# Redesigning a minibinder for V-type ATP synthase subunit F

The target is subunit F of the V-type ATP synthase from Candidatus Methanosuratincola, part of the enzyme's central stalk.

Target sequence: MKIFFVGSPQLADGYKIAGVDPIAVATEDDFLQALQSLASNEEAGIVLMDSDYASAVKGKVEKLKIRSKLPVFIEVPGRKTGAAVDLKAMISRIMGVNV

The binding site takes in the helix around Ile17, the strands carrying Ile3, Ile46 and Val76, nearby loops, and the helix near the C-terminus. The binder is an 81-residue miniprotein with three helices.

Starting design: NDDDDDDLKEIILIILIILIIILPIKKYAKNKKDDKKAKKLLKFAKDFDKKNHKKFDKLFEKSGDKSALKLYKTLRKAIQQ

Predicted complex (target, then binder):
Amino acid sequence: MKIFFVGSPQLADGYKIAGVDPIAVATEDDFLQALQSLASNEEAGIVLMDSDYASAVKGKVEKLKIRSKLPVFIEVPGRKTGAAVDLKAMISRIMGVNV
Amino acid sequence: NDDDDDDLKEIILIILIILIIILPIKKYAKNKKDDKKAKKLLKFAKDFDKKNHKKFDKLFEKSGDKSALKLYKTLRKAIQQ
Repeated sequence: MKIFFVGSPQLADGYKIAGVDPIAVATEDDFLQALQSLASNEEAGIVLMDSDYASAVKGKVEKLKIRSKLPVFIEVPGRKTGAAVDLKAMISRIMGVNV
Repeated sequence: NDDDDDDLKEIILIILIILIIILPIKKYAKNKKDDKKAKKLLKFAKDFDKKNHKKFDKLFEKSGDKSALKLYKTLRKAIQQ
């Protein structure tokens, strides 16, 4: 079982160092195709989605996030939002609790 | 070197994001003890920490960011439980 990142090449390099399998994409179409391919990948357990790309295709991304089966699709901060990351808000949103 | 510091800060943030995401997944998996999906996720969380923690320890110590190191250690302990 693996954890994947799908997003910008620059962030993909950082996720690779952090032990995640990166999939660098350049277009929104390639982003969606990678997510759809991972949705049927038996090795995929967690898929991290670059929020810069995910925001452009929000309807399809929301469908992926509410799935009852593996992989679990989770949005992470993109390059445009990375400087303003609020880790406390992120914990609250993901866990559904205040920390 | 300022460029190295910026790269290290980004990597540390990415590691923290990953650990923050793994924690609720592990909590969910513990609540679903007989679910095969939950068992796979629980094994993944354990294996991810086991495989990577020595590398992460070095990166957080190198950063000199005491707040980030404290958060990392807190998240790691929660994942190990």

Every structure and outcome here is computed, and none comes from an assay. Replacements are always in the binder, and each trial starts from, and is compared with, the best design so far.

## Trial 1: Leu13Phe + Lys37Arg + Phe48Leu

Problem: Binder Leu13 touches target Leu87, and binder Phe48 touches target Ile3. Binder Lys37 lies against the target's Lys69 and Leu70 and hydrogen-bonds to its Ser68 backbone. Is Leu13Phe + Lys37Arg + Phe48Leu neutral for binding?

Solution: No, it is predicted to be very detrimental. Phe13 reaches target Pro77, Gly82, Val85 and Leu87, but Arg37 lacks the hydrogen bond and Leu48 only grazes target Ala18 and Gly19. Any of the three could be responsible.

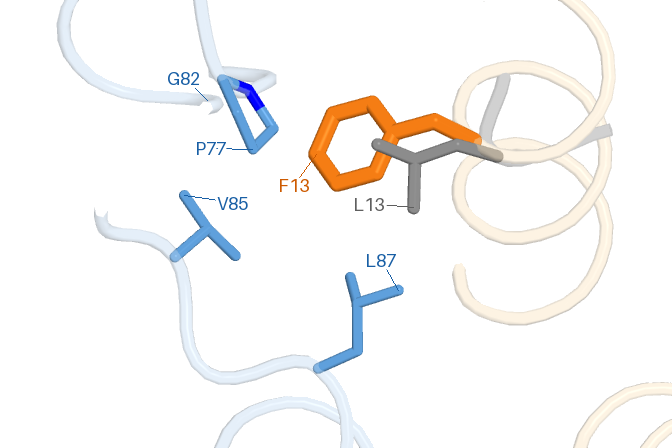
Leu13Phe beside target Pro77, Gly82, Val85 and Leu87, with the old side chain gray, the new one orange and target residues blue. Only one of the repeated predictions is pictured each time, with dashes for its possible hydrogen bonds; the text follows the consensus of the predictions, so the two can differ.

## Trial 2: Ile15Phe

Problem: Ile15, in the binder's first helix, rests on target Ala18. Does Ile15Phe improve binding?

Solution: No, it makes predicted binding much worse. The ring touches target Ile17 and Ala18, while binder Ile11 loses target Ile17. A bulky ring may fit poorly against this helix.

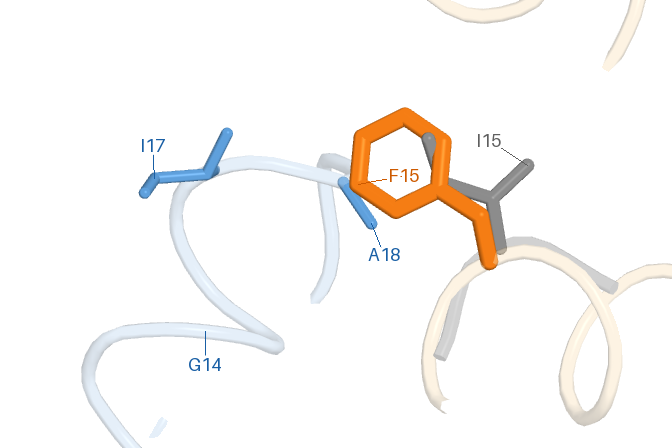
Ile15Phe with target Gly14, Ile17 and Ala18.

## Trial 3: Ile17Phe

Problem: The binder's Ile17, also in the first helix, meets target Val76 and Pro77. Would Ile17Phe outcompete the best design so far?

Solution: Yes, the prediction says it plausibly would. Phe17 contacts target Val76, Leu87 and Met90, and the binder shifts so that its Leu13 gains target Ala84, Lys88 and Ile91. Closer packing along the target's C-terminal helix probably outweighs contacts lost elsewhere. Phe17 is carried forward.

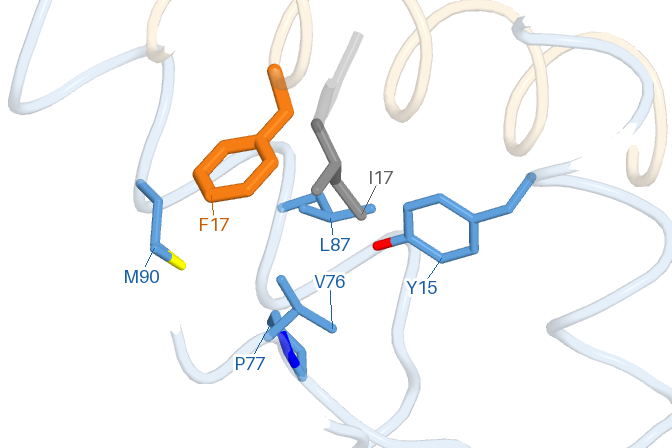
Ile17Phe among target Tyr15, Val76, Pro77, Leu87 and Met90.

## Trial 4: Lys55Val

Problem: Lys55, in the binder's second helix, hydrogen-bonds to the backbone of target Ile17. If built, would Lys55Val beat the best design so far?

Solution: Probably not; it is predicted to fall far short. Val55 makes no lasting contact with the target. Valine is short and has no side-chain donor, so the missing hydrogen bond is the likely cost.

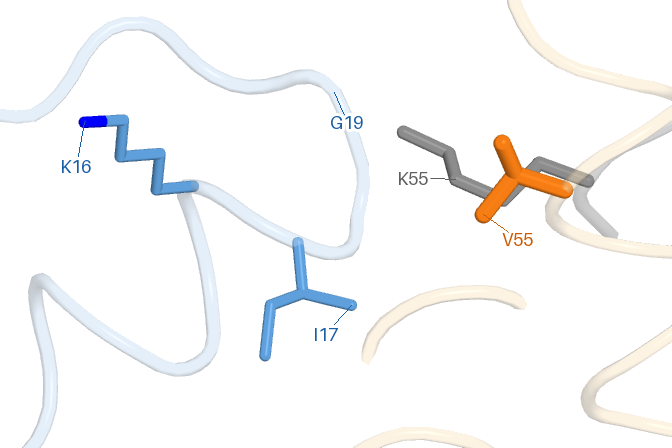
Lys55Val near target Lys16, Ile17 and Gly19.

## Trial 5: Lys37Trp

Problem: In the current pose, second-helix Lys37 leans on target Leu70. Does Lys37Trp affect binding?

Solution: It doesn't appear to in the prediction, and Lys37 stays. Trp37 covers target Lys69 as well as Leu70, without a clear benefit. This loop seems to tolerate quite different side chains.

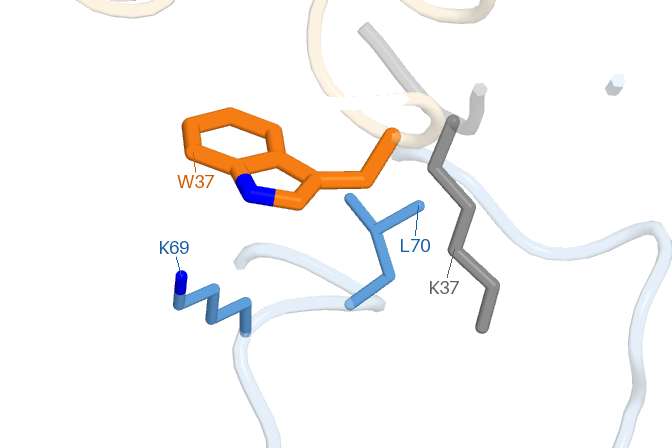
Lys37Trp against target Lys69 and Leu70.

## Trial 6: Leu71Phe

Problem: Leu71, in the binder's third helix, sits against target Met95 and Val97. Is Leu71Phe a neutral change?

Solution: No, it is computed to be detrimental. Phe71 keeps both partners and adds target Val99, but binder Leu16 loses Val99, and binder Ser67 loses its hydrogen bond to the target's Asn98 backbone. The ring may displace the target's tail.

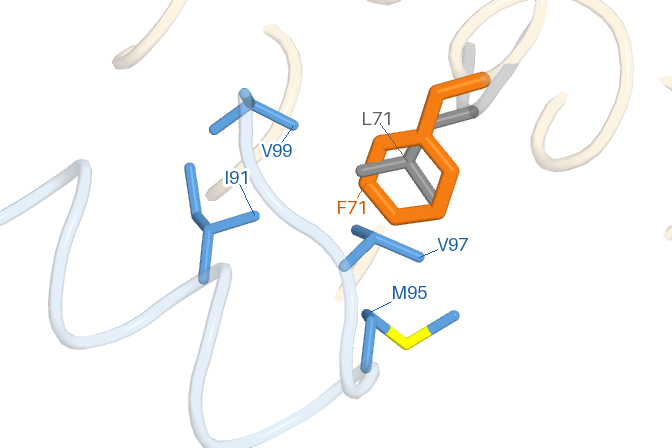
Leu71Phe with target Ile91, Met95, Val97 and Val99.

## Trial 7: Phe17Met + Lys37Arg + Phe44His

Problem: Binder Phe17 contacts target Val76, Leu87 and Met90, and binder Lys37 touches target Leu70. Second-helix Phe44 covers target Met1, Lys2 and Ile3. Does Phe17Met + Lys37Arg + Phe44His improve binding?

Solution: No, modelled binding gets worse. Met17 adds target Tyr15 and Ile91, and Arg37 stays on Leu70. His44 hydrogen-bonds to the target's Met1 backbone but gives up Lys2 and Ile3. That lost packing is a plausible cause, though it is not tested alone.

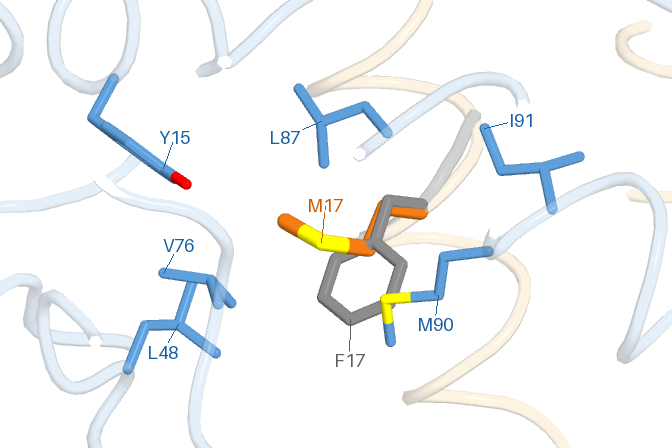
Phe17Met surrounded by target Tyr15, Val76, Leu87, Met90 and Ile91.

## Trial 8: Leu13Gly

Problem: First-helix Leu13 nestles among target Ala84, Leu87, Lys88 and Ile91. Would Leu13Gly outcompete the best design so far?

Solution: No, it is predicted to lose by a wide margin. Gly13 has no steady partner, and binder Leu16, Phe17 and Ile20 also shed contacts. Glycine probably leaves a hydrophobic patch uncovered and may loosen the binder's helix.

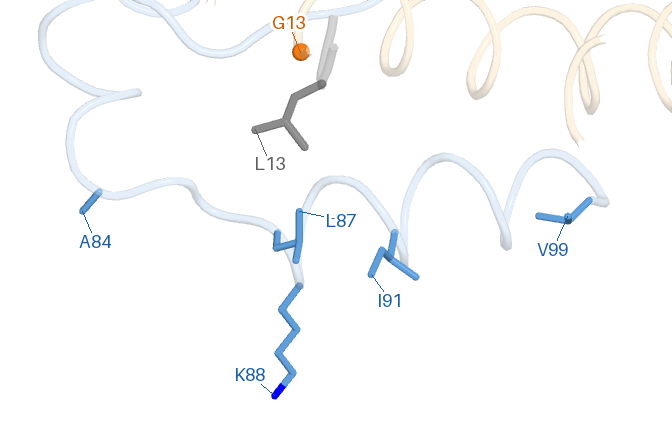
Leu13Gly facing target Ala84, Leu87, Lys88 and Ile91.

## Trial 9: Ile15Tyr

Problem: Binder Ile15 still rests on target Ala18. If built, would Ile15Tyr beat the best design so far?

Solution: Probably not; its predicted binding is far weaker. Tyr15 touches only Ala18, while binder Leu16 and Ser67 lose their hold on the target's tail. Together with Ile15Phe, this suggests the spot suits aromatic rings poorly.

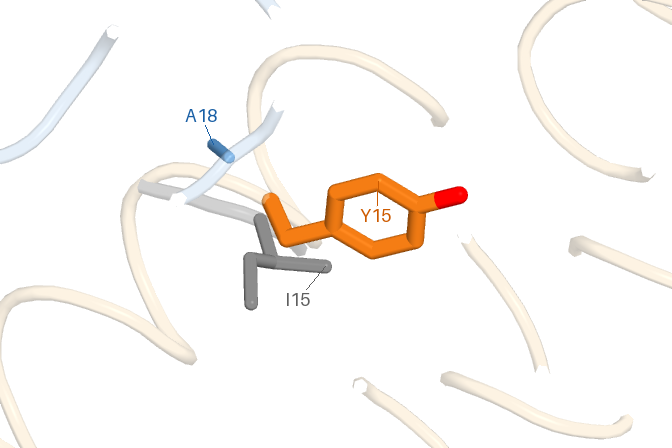
Ile15Tyr next to target Ala18.

## Trial 10: Lys40Leu + Leu41Trp + Phe48Val

Problem: Along the binder's second helix, Lys40 touches target Met1, Leu41 touches target Met1 and Leu70, and Phe48 touches target Gly19. Does Lys40Leu + Leu41Trp + Phe48Val affect binding?

Solution: It seems to: predicted binding weakens sharply. No reliable bound arrangement emerges, so contacts cannot explain the result. Reshaping this much of one helix face may spoil its fit.

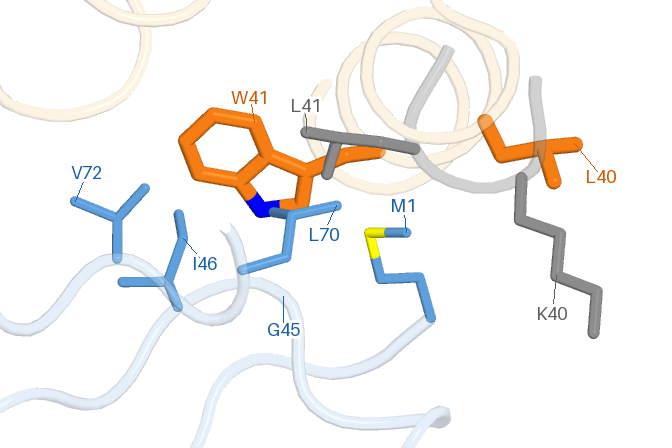
Lys40Leu and Leu41Trp with target Met1, Gly45, Ile46, Leu70 and Val72.

## Trial 11: Ile21Ser + Phe44Trp + Phe48Glu

Problem: First-helix Ile21 meets target Ile74. Binder Phe44 covers the target's Met1, Lys2 and Ile3, and binder Phe48 its Gly19. Is Ile21Ser + Phe44Trp + Phe48Glu neutral?

Solution: No, it is expected to be highly detrimental. The binder's placement is too uncertain to read contacts from. Serine and glutamate bring polar groups to a largely nonpolar surface, and tryptophan adds bulk, but their effects cannot be separated.

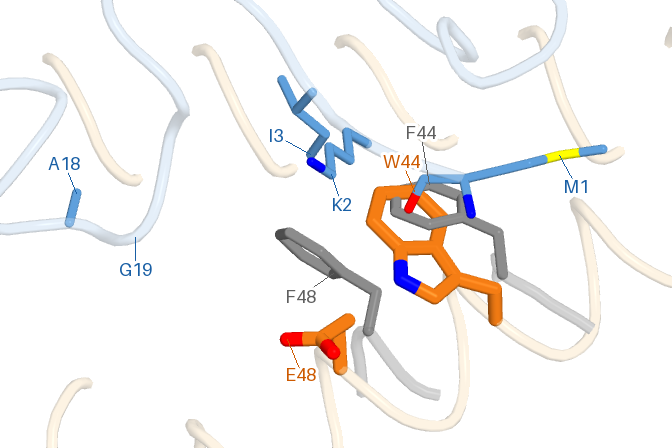
Phe44Trp and Phe48Glu near target Met1, Lys2, Ile3, Ala18 and Gly19.

## Trial 12: Leu13Trp

Problem: Binder Leu13 lies against target Ala84, Leu87, Lys88 and Ile91. Does Leu13Trp improve binding?

Solution: No, it makes predicted binding worse, though less so than glycine. Trp13 trades target Leu87 for Val99, while binder Leu16 loses Val99 and binder Ser67 loses its hydrogen bond. The patch appears to prefer a medium-sized hydrophobic side chain.

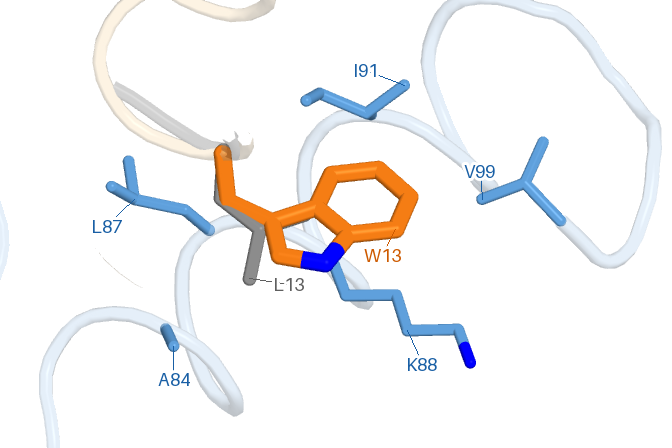
Leu13Trp with target Ala84, Leu87, Lys88, Ile91 and Val99.

## Trial 13: Asp7Phe + Lys37Arg + Phe44Leu

Problem: First-helix Asp7 has no regular partner on the target. Binder Lys37 touches target Leu70, and binder Phe44 covers target Met1, Lys2 and Ile3. Would Asp7Phe + Lys37Arg + Phe44Leu outcompete the best design so far?

Solution: Yes, plausibly it would, according to the prediction. Phe7 reaches target Ile17. Arg37 lies on the target's Lys69 and Leu70 and hydrogen-bonds to its Ser68 backbone. Leu44 keeps the old partners and adds target Gly45 and Ile46. Broader packing may explain the gain, but no replacement earns the credit alone, and Arg37 also appears in trials 1 and 7. All three are carried forward.

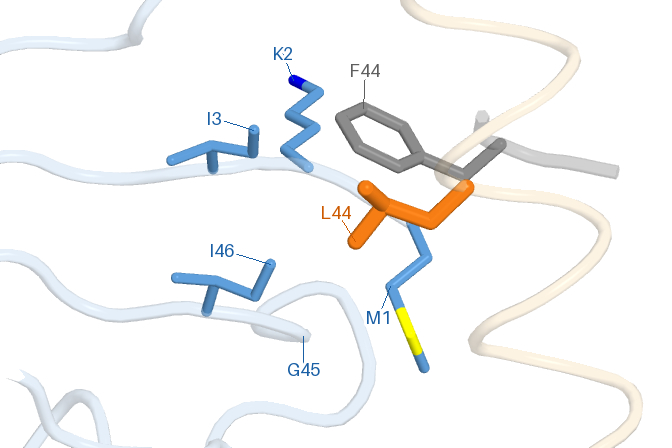
Phe44Leu against target Met1, Lys2, Ile3, Gly45 and Ile46.

## Trial 14: Phe17Val

Problem: Binder Phe17 contacts target Val76, Leu87 and Met90. If built, would Phe17Val beat the best design so far?

Solution: Probably not; they are predicted to be about even, and Phe17 stays. Val17 keeps those partners and adds target Pro77, so a ring seems unnecessary in this design. The contacts don't explain why valine matches phenylalanine here when isoleucine trailed it earlier.

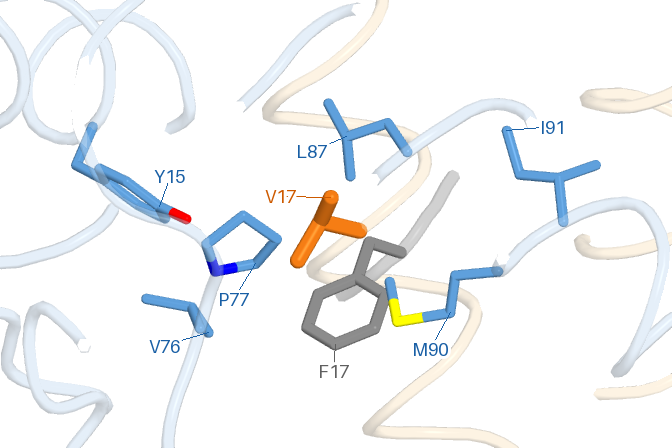
Phe17Val among target Val76, Pro77, Leu87 and Met90.

## Trial 15: Phe17Tyr + Leu41His + Leu71Met

Problem: Binder Phe17 meets target Val76, Leu87 and Met90, binder Leu41 meets target Leu70, and binder Leu71 meets target Met95 and Val97. Does Phe17Tyr + Leu41His + Leu71Met affect binding?

Solution: It seems to: computed binding drops steeply, and no dependable complex is found. Burying polar groups at positions 17 and 41 could be costly, but the cause is unresolved.

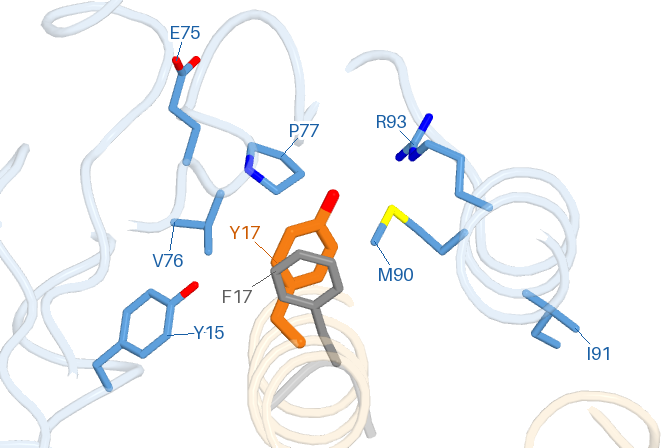
Phe17Tyr near target Tyr15, Val76, Pro77, Met90 and Ile91.

## Trial 16: Thr74Met

Problem: Thr74, in the binder's third helix, makes no sustained contact with the target. Is Thr74Met neutral?

Solution: Yes, it is predicted to be about neutral, and Thr74 stays. Met74 finds no steady partner either, probably because the position lies outside the interface.

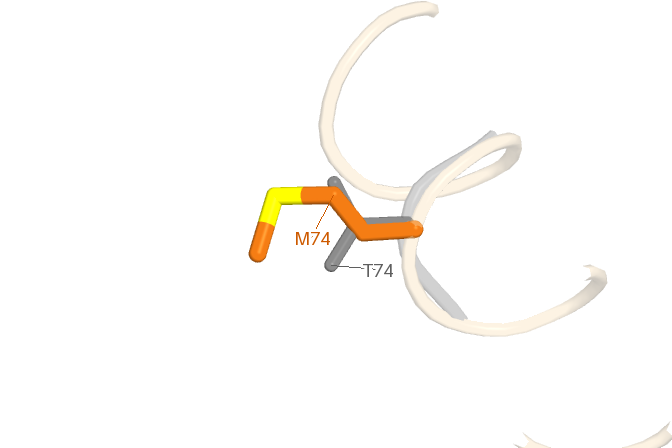
Thr74Met, with no target residue close enough to be drawn.

## What this target wants

The best design overall comes from trial 13 and carries Asp7Phe + Ile17Phe + Lys37Arg + Phe44Leu. It is predicted to bind better than the starting design, with a confidently modelled interface.

Final design: NDDDDDFLKEIILIILFILIIILPIKKYAKNKKDDKRAKKLLKLAKDFDKKNHKKFDKLFEKSGDKSALKLYKTLRKAIQQ

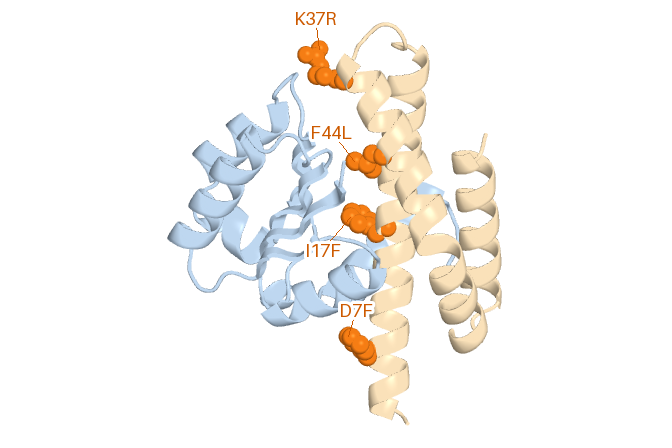
The final complex, with the target pale blue, the binder pale orange and the side chains that differ from the start as orange spheres.

The predictions favor a broad hydrophobic face on the binder's first helix. That means leucine at 13 against the target's C-terminal helix, isoleucine at 15 on target Ala18, and phenylalanine or valine at 17 between target Val76, Leu87 and Met90.

On the second helix, they favor keeping Lys55 for its hydrogen bond to the target's Ile17 backbone, while position 37 is permissive. Phe7, Arg37 and Leu44 are favored as a set, and the nonpolar Ile21, Leu41 and Phe48 are never tested alone. On the third helix, leucine at 71 suits target Met95 and Val97.

The predictions argue against glycine or tryptophan at 13, aromatic rings at 15, valine at 55 and phenylalanine at 71. Every combination that puts a polar group in place of a nonpolar contact also fares worse. A side chain that touches more of the target is not necessarily a gain, especially when its neighbors lose contacts in exchange.